# Designing a minibinder for a CENP-V/GFA domain

The target was a CENP-V/GFA domain-containing protein from Gammaproteobacteria.

Target sequence: MIKMDFFTGSCLCGNVSITINGPIEHVIHCHCRMCQKSHGSSYASFGLVRKENITIRANDSISSYRSSISVTRSFCRKCGSNIEWNDNSNYNSKYRSFSLGLLDSEFSPSSEEHIFMTEHPLWDKSSD

Starting binder sequence: MSEKEKRFQEIYAKGKEAKDKGDKNYEKFLKRELKKLVKEFGISKEEEEFLRFKMSMAYGTLN

In silico complex, binder last:
Amino acid sequence: MIKMDFFTGSCLCGNVSITINGPIEHVIHCHCRMCQKSHGSSYASFGLVRKENITIRANDSISSYRSSISVTRSFCRKCGSNIEWNDNSNYNSKYRSFSLGLLDSEFSPSSEEHIFMTEHPLWDKSSD
Amino acid sequence: MSEKEKRFQEIYAKGKEAKDKGDKNYEKFLKRELKKLVKEFGISKEEEEFLRFKMSMAYGTLN
């Protein structure tokens, strides 16, 4: 039997759920100021999955914020949990970028990177 | 970290500095430097698209 990756996740209130039937192929930890503000944290973590492998069920509870000309950031309008980041790029035409903190399943990434580390705030010393 | 990764991060940092100073040409700088990086390291079209995606995540433009 071939082992297949399967993950589930949900927003804080449970009105948004995700199901991932396949690998989370890469993780990006973005330390830019926009990600800090949108997630209320020193950085935002995103999982990258092929579009066909992720299903998002929301029952009309997802709202979006257009944070720049090409970028939208979705969230649960009931609890505020961040759901997805999208920029309408060629890459984003094949992959979805979901907020990694939504996961309820255990997950250890095989591929990950931190970007824009020069923006990392001084009040978060855990990065040493 | 590889020389490619160091160069990519340096491009990030210099673009941010230019943008913060109000340089209206910071996007042109980023596009030019990314093309140089792609040519220097023989970066595939697929990897170039991913690099542009990461730039967009940090800058909100540039795809």
């Amino acid at each position: 039997m071939i082992k297949m990756d399967f993950f589930t996740g949900s927003c804080l209130c449970g009105n948004v759920s995700i199901t991932i039937n396949g690998p989370i192929e890469h993780v990006i930890h973005c330390h830019c100021r926009m990600c800090q503000k949108s997630h209320g944290s020193s950085y935002a973590s995103f999982g990258l999955v092929r579009k066909e492998n992720i299903t998002i069920r929301a029952n009309d509870s997802i709202s979006s914020y257009r944070s720049s000309i090409s970028v939208t950031r979705s969230f649960c309008r009931k609890c505020g949990s961040n759901i997805e980041w999208n920029d309408n790029s060629n890459y984003n035409s094949k992959y979805r970028s979901f907020s990694l903190g939504l996961l309820d399943s255990e997950f250890s990434p095989s591929s990950e990177e931190h970007i824009f580390m020069t923006e990392h705030p001084l009040w978060d010393k855990s990065s040493d | 970290m590889s020389e490619k990764e160091k160069r990519f991060q340096e491009i990030y940092a210099k673009g941010k500095e230019a943008k913060d100073k109000g340089d209206k040409n910071y996007e042109k700088f980023l596009k030019r430097e990314l093309k140089k990086l792609v040519k220097e390291f023989g970066i595939s079209k697929e990897e170039e698209e991913f690099l542009r995606f990461k730039m967009s995540m940090a800058y909100g433009t540039l795809n």

All structures and binding effects described here were predicted by computation, and none were measured.

## The binder's third helix

The first mutant, S56W/M57Y/A58M, was predicted to impair binding severely. In the starting binder, S56 had hydrogen-bonded to target D87, M57 had nestled among target C30, F46 and W85, and A58 had rested on target F116. With all three enlarged, no reliable binding pose emerged, suggesting too little room for at least one replacement.

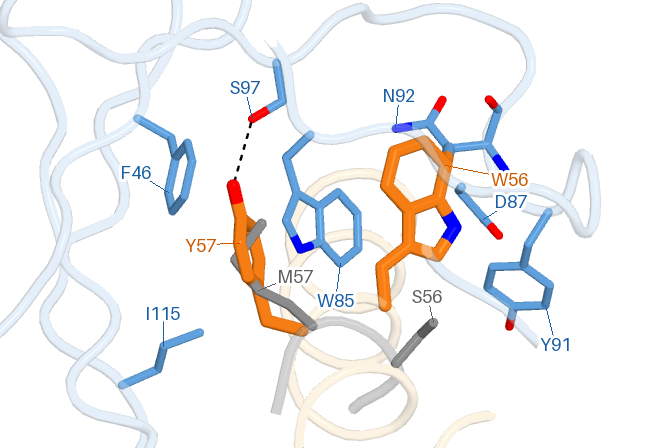
Binder swaps M57Y and S56W near target F46, W85 and D87, with old side chains gray, new ones orange and target residues blue. These views use one predicted model apiece and draw its polar contacts as dashes; the text counts only contacts that most of the models share.

G60S gave a poorer predicted binder. The glycine backbone had hydrogen-bonded to target S68 and S70. Serine kept the bond to S68 and touched target M34, but lost the bond to S70, while binder F53 left target L48. Even a small side chain may have disturbed the seating of the helix.

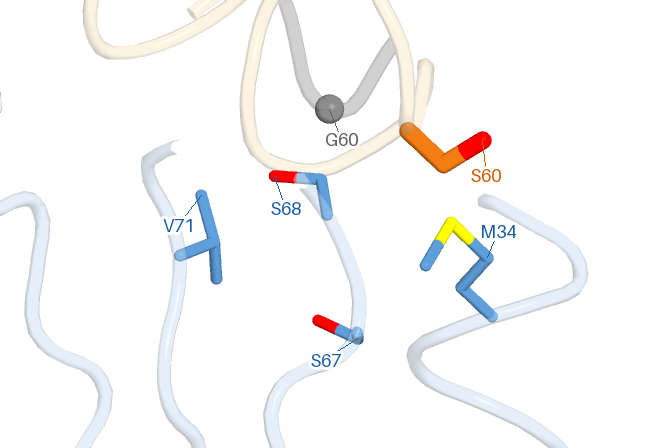
Binder swap G60S beside target M34, S68 and V71.

With E49P/F50V/K54I, the modelled interface deteriorated sharply. Binder F50 had lain against target H26, I28, L48 and Y91, and binder K54 had formed a salt bridge with target E113. The mutant could not be placed with confidence. Loss of the ring, loss of the charge and a proline within the helix were all plausible causes.

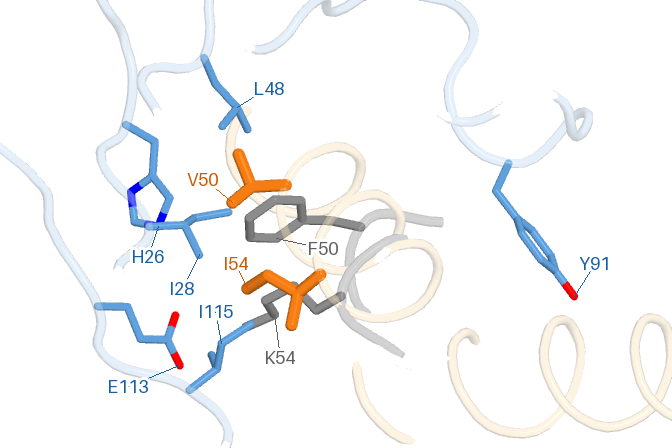
Binder swaps F50V and K54I among target H26, I28, Y91 and E113.

Q9D/E49D/T61Q left predicted binding essentially unchanged. Binder position 9 had no steady partner before or after, D49 preserved the contact with target N90, and Q61 only grazed target S68 and S70. The starting sequence remained the working design, the one on which new swaps were made.

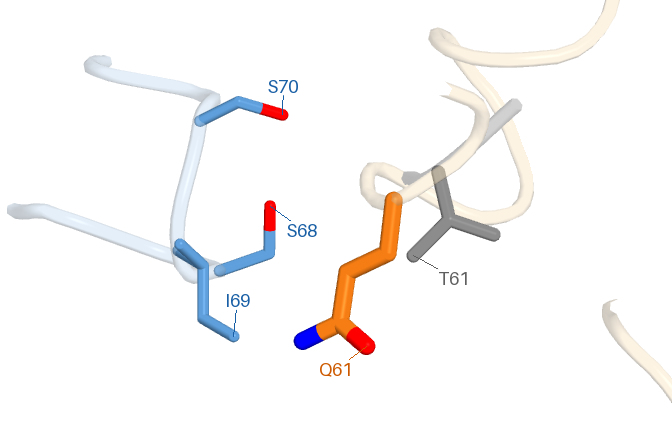
Binder swap T61Q near target S68, I69 and S70.

M55Y underperformed in silico. Binder M55 had made no consistent contact with the target, yet the tyrosine mutant had no dependable pose. The contacts did not explain this result.

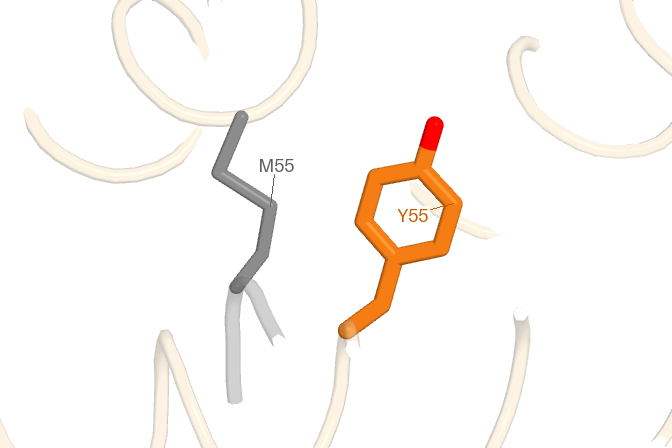
Binder swap M55Y, with no target residue close enough to be drawn.

## Around target H26 and F116

G15A/F50Y/N63Q was predicted to improve binding and became the working design. Binder Y50 kept a ring against target I28 and Y91 while adding hydrogen bonds to target H26 and E113, a plausible match for a partly polar patch. Binder A15 had no steady target contact, and Q63 brushed target I69 and S70 where N63 had met target S89. The tyrosine made the clearest new interactions, but the gain belonged to the three swaps jointly.

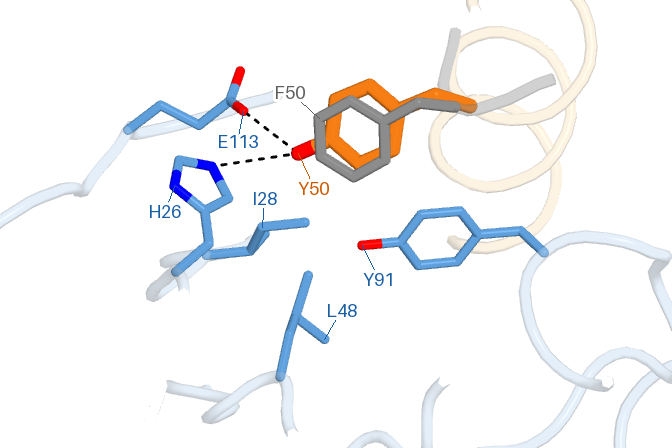
Binder swap F50Y among target H26, I28, Y91 and E113.

The modelled interface improved with A13L/E46I/T61Q, and all three swaps were carried forward. Binder T61 had scarcely reached the target, whereas Q61 lay against target C32 and F116. Binder L13 and I46 made only glancing contacts. The pose also shifted, bringing binder F8 and Y12 onto target F116 and binder K31 onto target Y91, and parting binder E49 from target N90. The benefit may have come from this reseating as a whole.

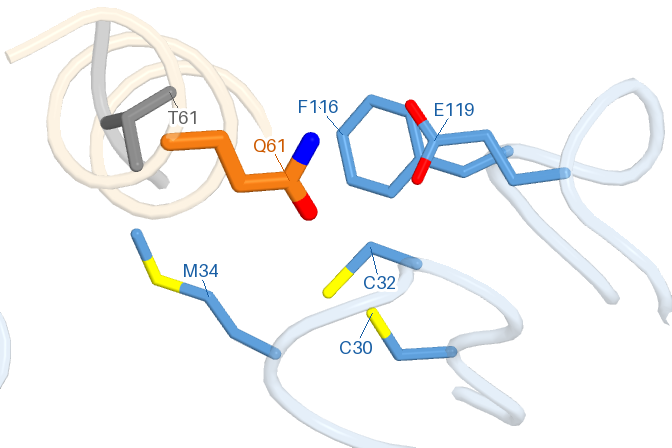
Binder swap T61Q near target C32, M34 and F116, with the old binder laid onto the new pose.

Y50F was computed to be strongly unfavorable. In the shifted pose, binder Y50 had hydrogen-bonded to the backbone of target E25 and leaned on target H26 and Y95. Phenylalanine touched the same residues but lacked the hydroxyl for that bond, which suggested that this version of the binder depended on it.

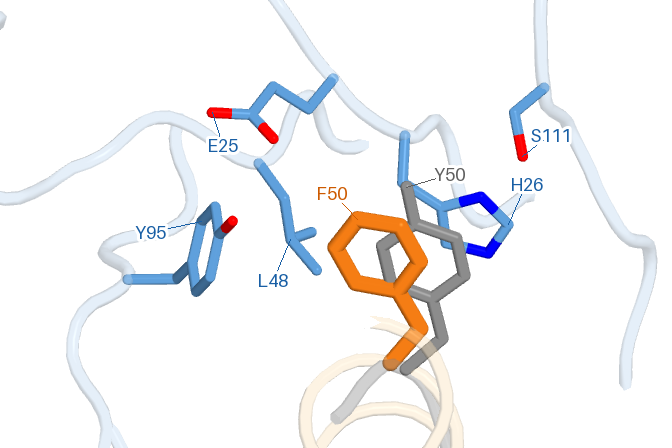
Binder swap Y50F beside target E25, H26 and Y95.

Q9D, on its own, outperformed the working design in silico and was kept. Glutamine had rested against target T118. Aspartate instead met target I115 and F116 and hydrogen-bonded to the backbone of F116 and M117, a role that suits a short carboxylate. Binder M1, E5 and L13 also gained contacts along this stretch. The same swap had found no partner within Q9D/E49D/T61Q, so its value probably depended on the intervening changes in sequence and pose.

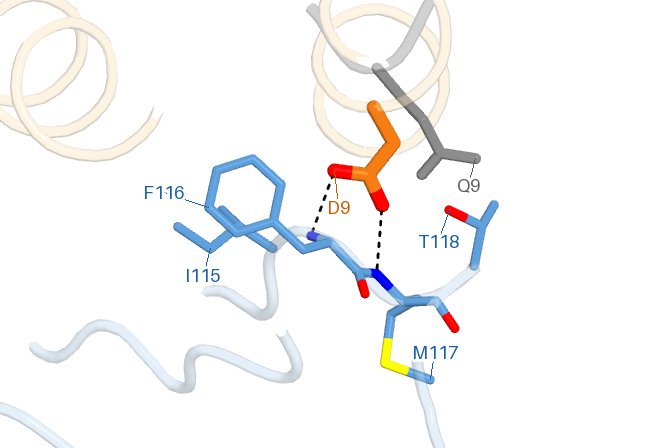
Binder swap Q9D alongside target I115, F116, M117 and T118.

Y50N was predicted to impair binding. Asparagine still touched target H26 and hydrogen-bonded to target Y95, but no longer reached target E25. Farther away, binder M1 and D9 lost their links to target M117. A small polar side chain apparently could not stand in for the ring.

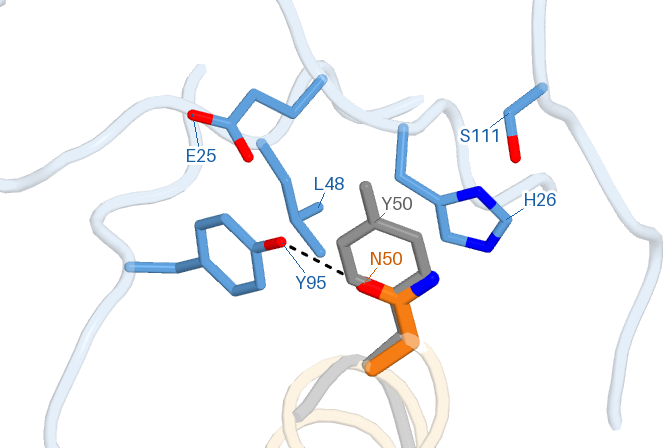
Binder swap Y50N near target E25, H26 and Y95.

F8V/K31E/Q61L was a much poorer predicted binder. Binder F8 and Q61 had both adjoined target F116, and binder K31 had touched target Y91. The swaps shrank an aromatic side chain, reversed a charge and removed an amide. No trustworthy pose remained to show which change mattered most.

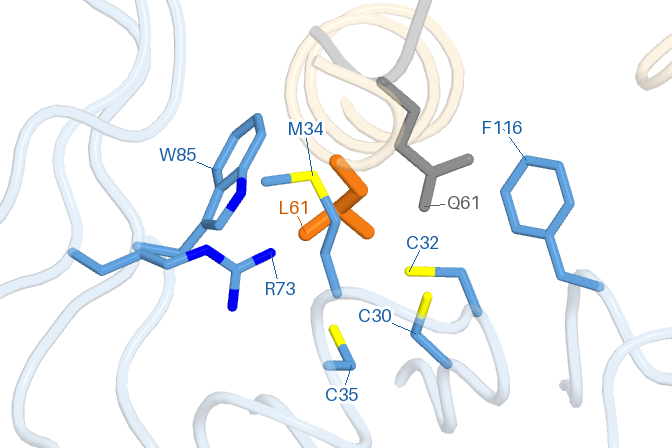
Binder swap Q61L among target C32, M34 and F116.

Y50F, repeated with D9 now in the binder, made little difference to predicted binding, and tyrosine was retained. Phenylalanine again lay against target E25, H26 and Y95 without the backbone hydrogen bond, so local contacts did not explain the contrast with its earlier result. The added attachment through the binder's first helix may have made the hydroxyl dispensable.

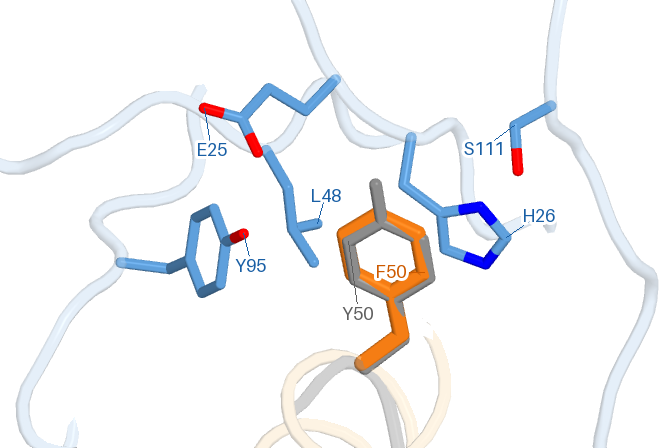
Binder swap Y50F with target E25, H26, L48 and Y95.

## The target surface from W85 to S97 and its neighbours

I46M/R52E/S56Q underperformed by a wide margin in silico. Binder Q56 kept the serine's contact with target D87, reached target Y91 and hydrogen-bonded to target S93, while M46 and E52 made little or no contact. Binder Y50 also gained partners, but hydrogen bonds from binder D9 to target M117 and from binder E49 to target Y95 disappeared. The new contacts seemingly did not compensate for those disrupted.

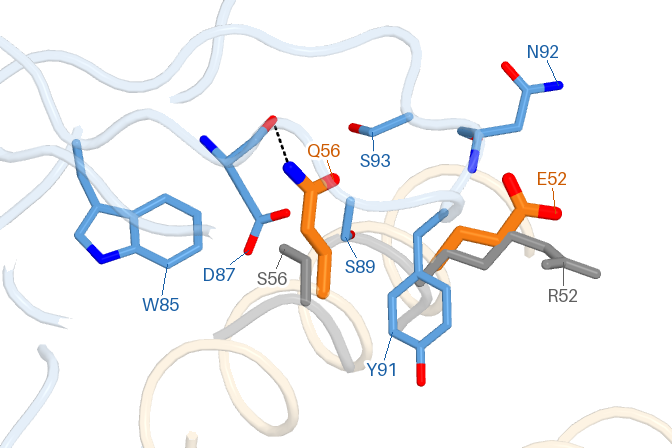
Binder swaps S56Q and R52E near target D87, Y91, N92 and S93.

The modelled interface deteriorated with Y50I/S56G/Y59H. Binder I50 stayed against target H26 and Y95 but lost target E25, G56 only skimmed target D87, and H59 preserved the contact with target Y91. Binder E49 also lost its salt bridge to target K94 and its hydrogen bond to target Y95. Both the missing ring at position 50 and a flexible glycine within the helix may have contributed.

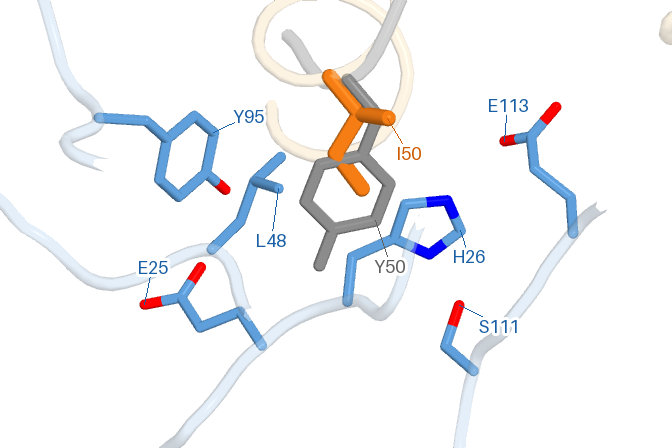
Binder swap Y50I beside target E25, H26 and Y95.

L13V/F53K/Q63V was computed to be highly unfavorable. Binder F53 had occupied a largely hydrophobic site that included target I28, L48, W85 and Y95, where a lysine charge would probably be costly. Binder Q63 had by now formed hydrogen bonds along target S68, I69 and S70, for which valine offers no polar side chain, and L13 had touched target T118. The mutant had no convincing pose, and the three effects could not be separated.

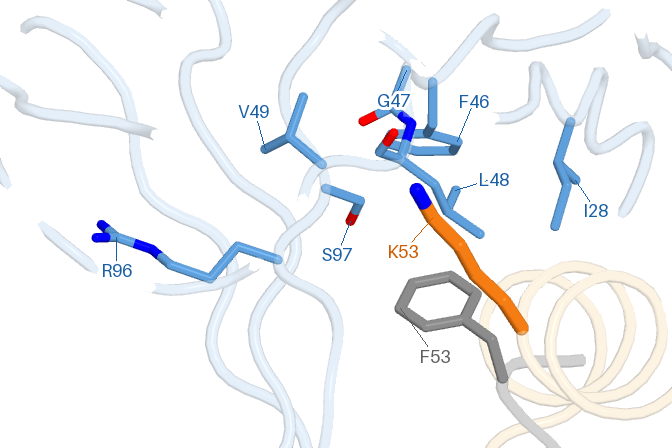
Binder swap F53K near target I28, F46, L48 and S97, with the mutant laid onto the earlier design's pose.

K31W/E49S/Q63N was predicted to impair binding greatly. Binder E49 had formed salt bridges with target R50 and K94, which serine could not reproduce. The other swaps added bulk beside target Y91 and shortened the amide facing target S68 to S70. Any of these might have been responsible, as the mutant's placement was uncertain.

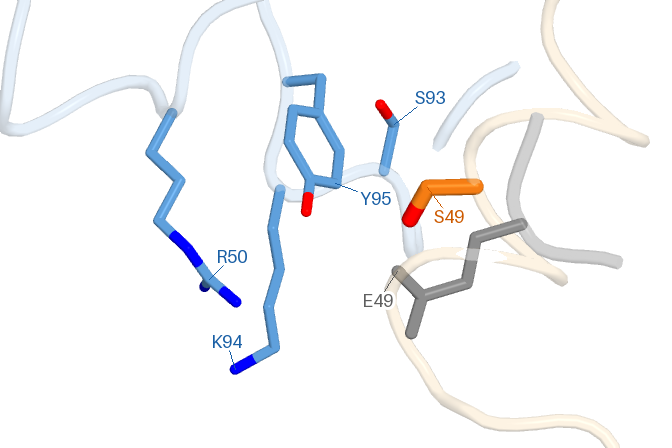
Binder swap E49S near target R50, K94 and Y95.

## The whole interface

The best design carried Q9D/A13L/G15A/E46I/F50Y/T61Q/N63Q. It was a far better predicted binder than the starting sequence, and its interface was modelled with confidence.

Final binder sequence: MSEKEKRFDEIYLKAKEAKDKGDKNYEKFLKRELKKLVKEFGISKIEEEYLRFKMSMAYGQLQ

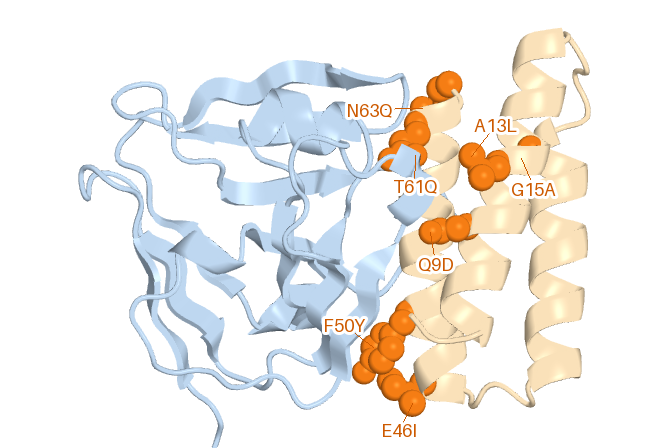
The final complex, with the target pale blue, the binder pale orange and side chains that differ from the start shown as orange spheres.

The predictions favored a binder with a hydrophobic centre, F53 and M57, against target I28, W85 and their neighbours, and with F8, Y12, A58 and Q61 gathered around target F116. Polar binder residues completed the fit: acidic E49 by target R50 and K94, basic K54 by target E113, and the long amide of Q63 along target S68 to S70. These preferences rested on contacts and combined swaps.

Single swaps gave firmer support for aspartate at binder position 9, once it could reach the target backbone, and for an aromatic ring at 50, where tyrosine was safer than phenylalanine. In the starting binder, they also favored glycine over serine at 60 and methionine over tyrosine at 55. The predictions disfavored combinations that enlarged binder positions 56 to 58, put a charge at 53, removed the salt bridges, or introduced proline or glycine into the body of the third helix.